A tyrosine on a helix of the transcriptional regulator MraZ, from Yersinia pestis bv. Antiqua, lies at the centre of this site, where both contacting helices of a 93-residue minibinder meet it.

Target: MFRGATMVNLDSKGRLAVPTRYRESLNEESQGQMVCTIDLHQPCLLLYPLPEWEIIEQKLSRLSSMNPAERRVQRLLLGHASECQMDGAGRLLIAGTLRQHAGLNKEVMLVGQFNKFELWDEQTWYQQVKDDIDAEQSTQEPLSERLQGLSL

Starting binder: MSFRARIAVRRYEFVRRDPSLAEPRKTLKILVALAFQSRGVVLSDEVVSKFADLILEAMAAGLSPEEFARRVREAGLATPKDDAEDLEAARRQ

Modelled complex:
Amino acid sequence: MFRGATMVNLDSKGRLAVPTRYRESLNEESQGQMVCTIDLHQPCLLLYPLPEWEIIEQKLSRLSSMNPAERRVQRLLLGHASECQMDGAGRLLIAGTLRQHAGLNKEVMLVGQFNKFELWDEQTWYQQVKDDIDAEQSTQEPLSERLQGLSL
Amino acid sequence: MSFRARIAVRRYEFVRRDPSLAEPRKTLKILVALAFQSRGVVLSDEVVSKFADLILEAMAAGLSPEEFARRVREAGLATPKDDAEDLEAARRQ
């Protein structure tokens, strides 16, 4: 399970060093093979270990290409998917078009999300955190069925 | 400049570019704590509050990042002892 946020620097070639605490599990799980793609709704990237991405691909393959919304989801997630391999120094190259999509600068937040990561520009991440806090405190939206049943 | 001061200065630079990140004060505290935690440094609530208040004061006074860094050091928020502990914690990430 990946959790928490770690700041990582993006070098001039577009590489970032995966935090040391994740490297052994990523090598065991996927031999360092990862897939990076866009998020559909947020200004971030999704970064999956290859086996986890393959599960997502299976779900996407069941969508109907005749349904315009479902086909659009396929184009966005599959069409922007970029395979990347963690090198011997634990670094990943993030494709330039993906870096541009997420507006990544030097300081990038690697955010753990269970079975995957999100990659955010650090400034944008802080704005997202602030917006999330503001939205939760305003409490203008009804809770989903699952949130209503969640005991914390 | 010490590791802790560099983190605080970067946080101040973000707030200078987007002042909404400094409001309200309790949100600024959360963002300060997250900025340090993301770099391996866990601060007490008291120290987070001191950094947050210093950022607010620096914003009101229009300080440059260099002037803010000096204020951090003068406030005793980034001592050599802190730096040694912080660098070890960051390395373990």
């Amino acid at each position: 399970m990946f959790r928490g946020a770690t700041m990582v620097n993006l070098d001039s070639k577009g590489r970032l060093a995966v935090p040391t605490r994740y490297r052994e599990s990523l090598n065991e799980e996927s031999q360092g093979q990862m897939v990076c793609t866009i998020d559909l709704h947020q200004p971030c990237l999704l970064l999956y270990p290859l086996p986890e991405w393959e599960i997502i691909e299976q779900k996407l393959s069941r969508l109907s290409s005749m349904n315009p919304a479902e086909r659009r989801v396929q184009r966005l997630l599959l069409g922007h998917a970029s395979e990347c391999q963690m090198d011997g120094a634990g670094r990943l190259l993030i494709a330039g078009t993906l870096r541009q999509h997420a507006g990544l600068n030097k300081e990038v937040m690697l955010v753990g999300q269970f079975n995957k990561f999100e990659l955010w520009d650090e400034q944008t991440w802080y704005q997202q955190v602030k917006d999330d806090i503001d939205a939760e405190q305003s409490t203008q939206e009804p809770l989903s069925e699952r949130l209503q049943g969640l005991s914390l | 400049m010490s590791f802790r001061a560099r983190i605080a200065v970067r946080r101040y630079e973000f707030v200078r570019r987007d002042p909404s990140l400094a409001e309200p004060r309790k949100t600024l505290k959360i963002l300060v704590a997250l900025a340090f935690q993301s770099r391996g440094v866990v601060l007490s609530d008291e120290v987070v509050s001191k950094f947050a208040d210093l950022i607010l004061e620096a914003m009101a006074a229009g300080l440059s990042p260099e002037e803010f860094a000096r204020r951090v050091r003068e406030a005793g928020l980034a001592t050599p002892k802190d730096d040694a502990e912080d660098l070890e914690a960051a390395r373990r990430q």

All structures and changes in binding here are computed, not measured. Residues numbered above 100 belong to the target, and the rest are the binder's unless stated otherwise.

Initially, that tyrosine, Y126, touches R11 and F14 of binder helix 1, L21 of the following loop, and L31 of helix 2. Helix 2 also covers V129 and I133, the loop backbone hydrogen-bonds to K130, and salt bridges join R10 to E107 and R39 to E122.

## Mutant 1: F14H/R39G

The F14H/R39G mutant is predicted to bind far worse than the starting design. Histidine keeps the contacts with E122 and Q123 but leaves Y126. Glycine in helix 2 gives up R39's salt bridge and its packing against target M7, and may also loosen the helix. Neither mutation can be blamed alone.

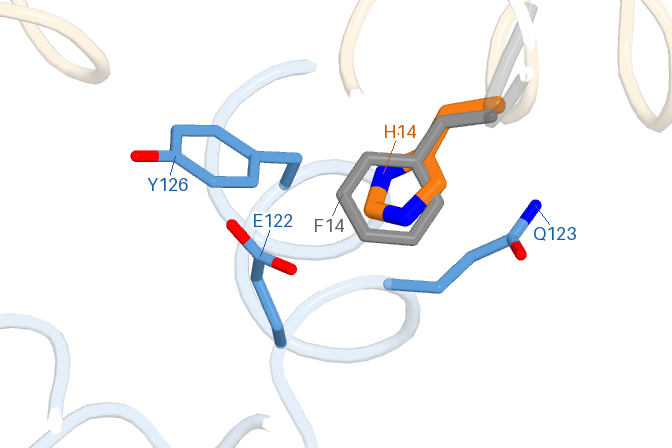
F14H beside target E122, Q123 and Y126, with the old side chain gray, the new one orange and target residues blue. Here and below, any dashes link polar atoms that lie close in one sampled model; the description keeps to bonds found in a majority of the models.

## Mutant 2: R16K

R16K is a neutral change in predicted binding and is not kept. Neither side chain makes lasting contact with the target from this helix 1 position, and the charge is conserved, which probably explains the tolerance.

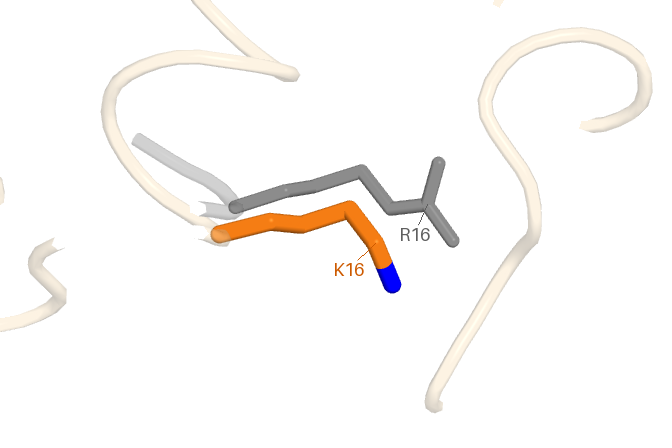
R16K, with no target residue near enough to draw.

## Mutant 3: L21K/A35W

Compared with the starting design, L21K/A35W is predicted to reduce affinity. The loop leucine rests against Y126, Q127 and K130, whereas lysine only grazes the last two and puts a like charge near K130. In helix 2, W35 gains packing with E122 and Y126, but its own effect cannot be separated.

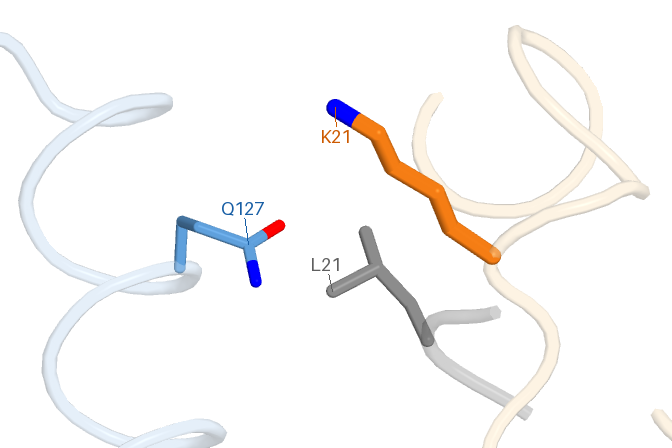
L21K near target Q127, with the old binder superimposed on the new pose.

## Mutant 4: F14M/D18Q

The computed outcome of F14M/D18Q is a slight improvement. Methionine retains the phenylalanine's three partners and adds a backbone hydrogen bond with Q123. In the loop, D18 only brushes the target, while the longer, neutral glutamine packs and hydrogen-bonds with Q123. Closer engagement of Q123 may explain the gain, and both mutations are carried forward.

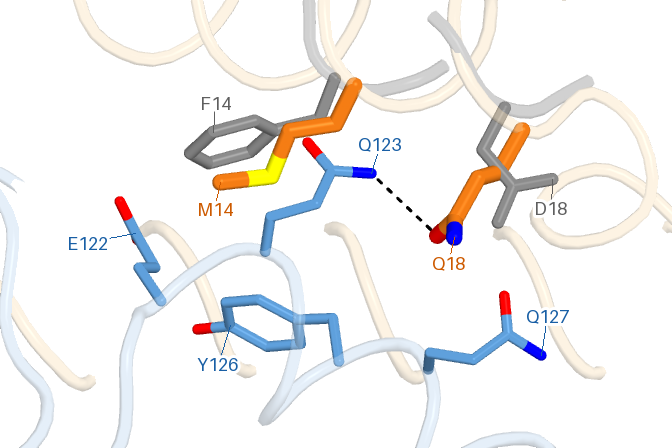
F14M/D18Q with target E122, Q123, Y126 and Q127.

## Mutant 5: R11M/S20D

Carrying R11M/S20D, the binder forms a far weaker modelled interaction than the best design so far. M11 still touches Y126, but position 20 loses its backbone hydrogen bond to K130 despite aspartate's complementary charge. M14 also slips off E122 and Q123, suggesting that helix 1 sits less well.

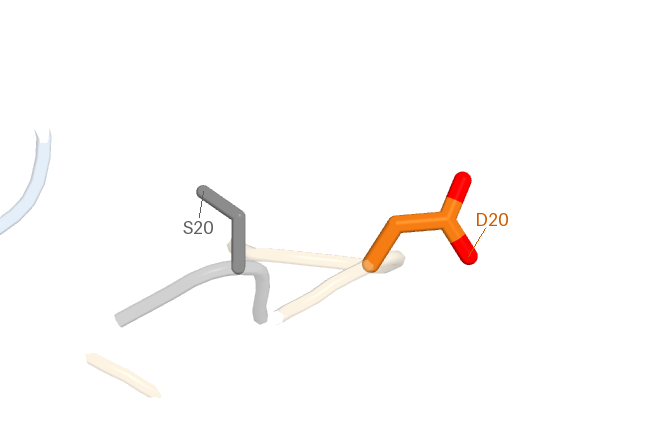
S20D, with the old binder overlaid on the new pose and no target residue close enough to draw.

## Mutant 6: M14V/A35V

With M14V/A35V, predicted affinity falls sharply. V14 reaches only Q123, giving up E122 and Y126, while position 35 trades a backbone hydrogen bond with Y126 for packing. Valine's branched side chain is a poor helix former, and placing one in each helix may contribute.

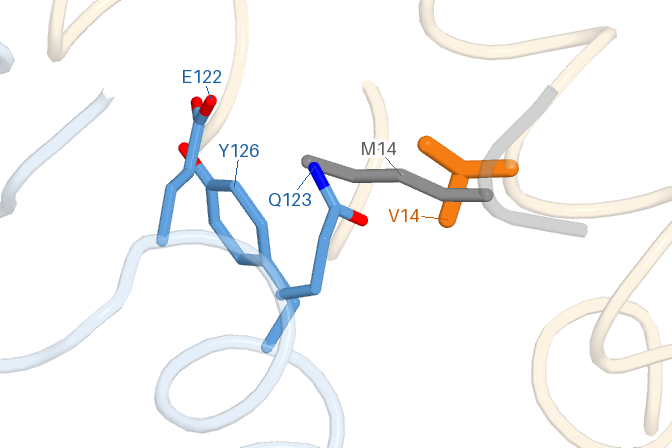
M14V beside target E122, Q123 and Y126.

## Mutant 7: Q18A/Q93T

The Q18A/Q93T mutant is expected to bind far worse than the best design so far. Alanine cannot make Q18's side-chain hydrogen bond to Q123 and touches K130 instead. At the binder's C-terminus, threonine loses the contact with target T6 and only skims target T20. Either loss could matter.

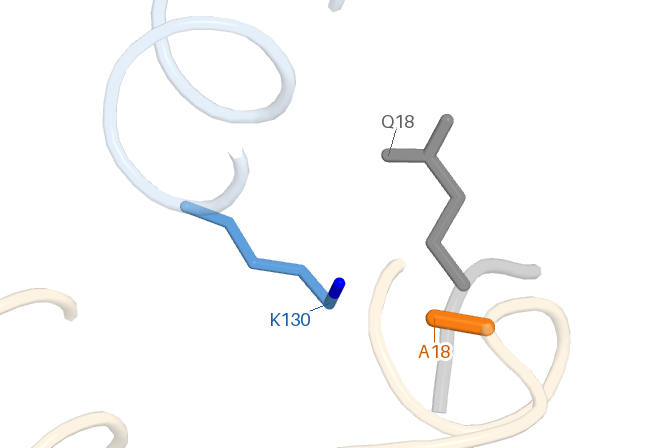
Q18A near target K130, with the old binder superimposed on the new pose.

## Mutant 8: M14E/S20Q

M14E/S20Q amounts to a neutral change in the prediction and is not kept. E14 holds only Q123, losing Y126 and the like-charged E122. Q20 preserves the backbone bond to K130, packs against it and adds a hydrogen bond to Q127. Gains in the loop may offset losses on helix 1.

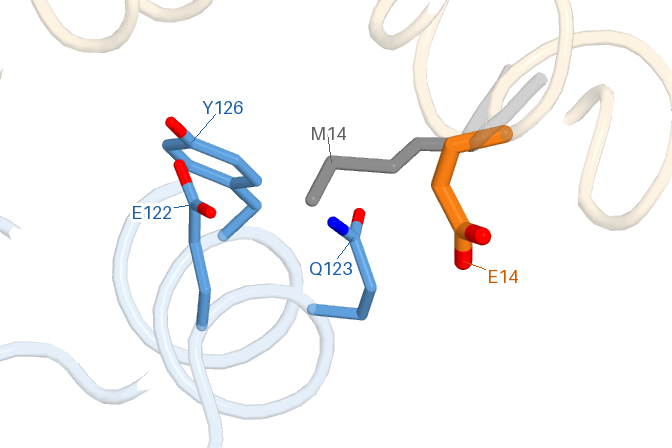
M14E with target E122, Q123 and Y126.

## Mutant 9: A35F

Compared with the best design so far, A35F is predicted to enhance affinity slightly. The backbone hydrogen bond with Y126 stays, and the new ring lies against E122 and Y126. The added packing plausibly helps, though R10 and R11 lose contacts, which may limit the benefit. A35F is carried forward.

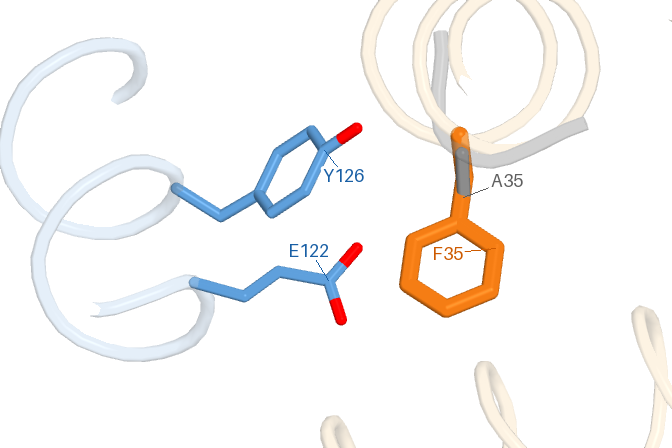
A35F against target E122 and Y126.

## Mutant 10: S20Q/T27W

The modelled outcome of S20Q/T27W is a large loss. Q20 again bonds to Q127, but this time the backbone bond to K130 disappears. On helix 2, tryptophan presses against I133, which threonine only grazes, while I30 loses I133 and L31 loses V129. The bulky ring may be displacing existing hydrophobic packing.

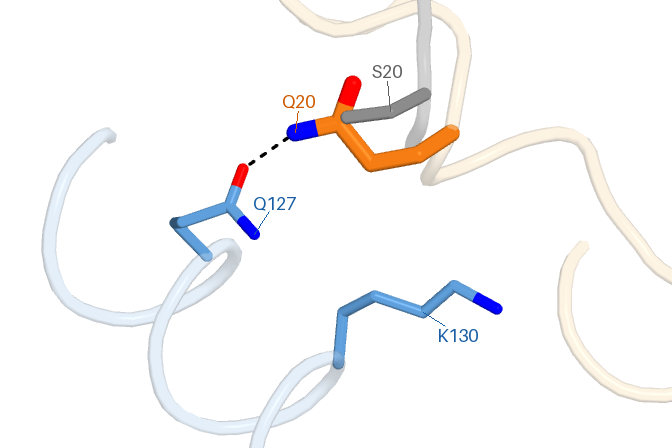
S20Q beside target Q127 and K130.

## Mutant 11: F3Y/R11F/M14H/F35A

Carrying F3Y/R11F/M14H/F35A, the binder forms a stronger predicted interaction and becomes the best design so far. F11 packs against Y126, which R11 by now scarcely reaches. H14 keeps methionine's partners and adds hydrogen bonds with Q123, although R17 and Q18 lose theirs. The restored A35 leaves E122 but still touches Y126, and L31 regains that tyrosine. Position 3, in helix 1, makes no lasting contact before or after. The gain belongs to the set as a whole.

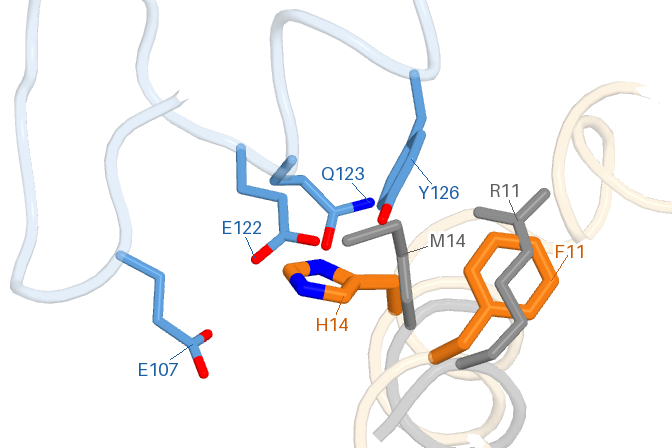
R11F/M14H with target E107, E122, Q123 and Y126.

## Mutant 12: F11M

With F11M alone, computed affinity falls steeply. Methionine still contacts Y126, but H14 loses E122 and its hydrogen bonds with Q123. Mutant 5 shows a similar disturbance at position 14. A flat group at 11, whether a phenyl ring or arginine's guanidinium, may seat helix 1 against the tyrosine better than a flexible thioether does.

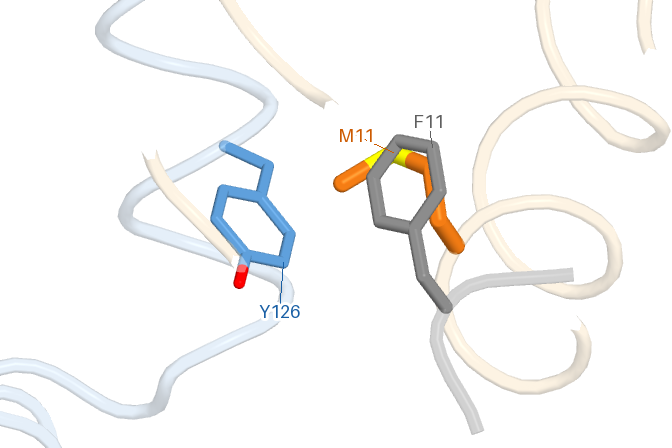
F11M against target Y126.

## Mutant 13: E23W

The E23W mutant is predicted to bind worse. Tryptophan lies against K130, but the loop loses a backbone hydrogen bond to that lysine and a negative charge near it. H14 also exchanges its bonds with Q123 for others. Bulk appears a poor substitute for polar contact here.

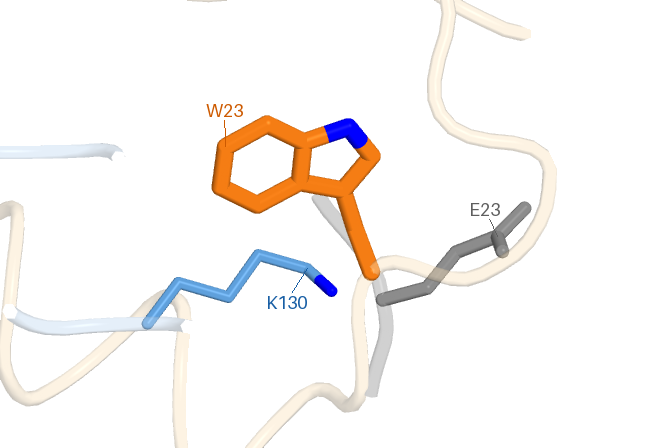
E23W beside target K130.

## Mutant 14: H14W/T27Y

H14W/T27Y is a large setback in modelled binding. W14 extends its packing to E107 but forfeits the hydrogen bonds with Q123. Y27 reaches past K130 to I133 and hydrogen-bonds to D134, while S20 loses its bond to K130. The larger rings touch more of the target, perhaps at the expense of the existing fit.

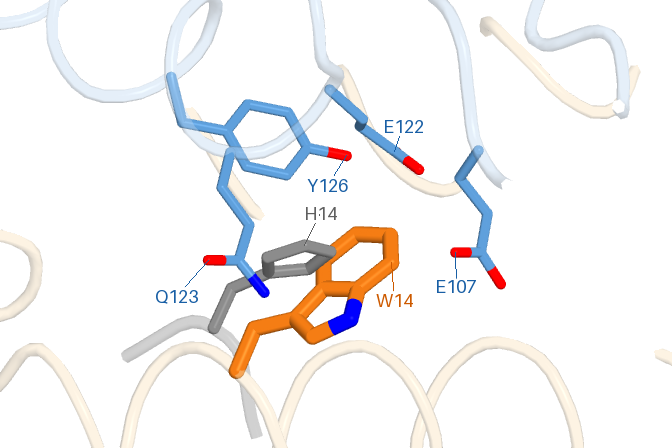
H14W with target E107, E122, Q123 and Y126.

## Mutant 15: H14M

Compared with the best design so far, H14M is predicted to preserve affinity, and it is not kept. Methionine maintains the packing with E122, Q123 and Y126 and the backbone bond with Q123. Histidine's additional hydrogen bond goes, but R17 forms one to Q123, possibly compensating.

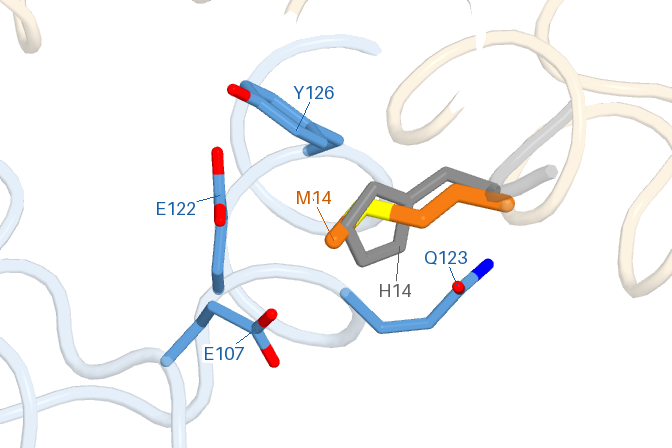
H14M with target E107, E122, Q123 and Y126.

## The resulting design

Mutant 11 is the best overall, with far better predicted binding than the start and a confidently modelled interface. Its net mutations are F3Y/R11F/F14H/D18Q.

Final binder: MSYRARIAVRFYEHVRRQPSLAEPRKTLKILVALAFQSRGVVLSDEVVSKFADLILEAMAAGLSPEEFARRVREAGLATPKDDAEDLEAARRQ

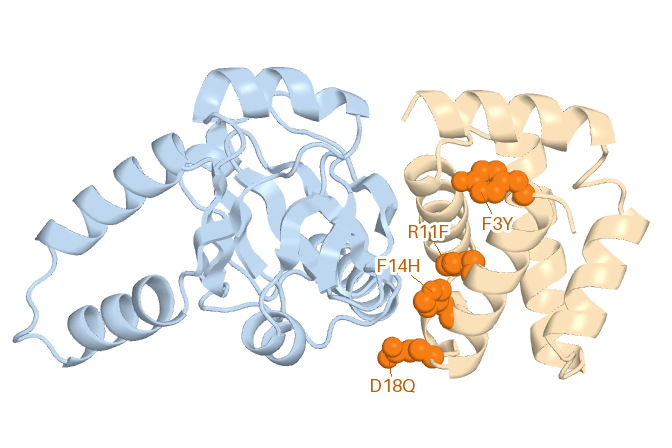
The final complex, with the target pale blue, the binder pale orange and side chains that differ from the start as orange spheres.

## What this target wants

The predictions favor surrounding Y126 with binder positions 11, 14, 21, 31 and 35. The clearest preference is phenylalanine over methionine at 11. At 14, histidine and methionine serve about equally, each spanning E122, Q123 and Y126. Phenylalanine at 35 helps slightly in one background, though the best design has alanine.

Around this centre, the favored design keeps I30, L31 and L34 on the hydrophobic patch of V129 and I133, with leucine at 21 and backbone bonds from S20 and E23 to K130. R10 and R39 meet the acidic E107 and E122, and S38 pairs with the backbone of target M7. Most of these are not tested individually.

The predictions disfavor methionine at 11 and tryptophan at 23. Paired mutations also caution, less certainly, against large aromatics at 27, valines at 14 and 35, lysine at 21, and stripping the side chains from Q18 or R39.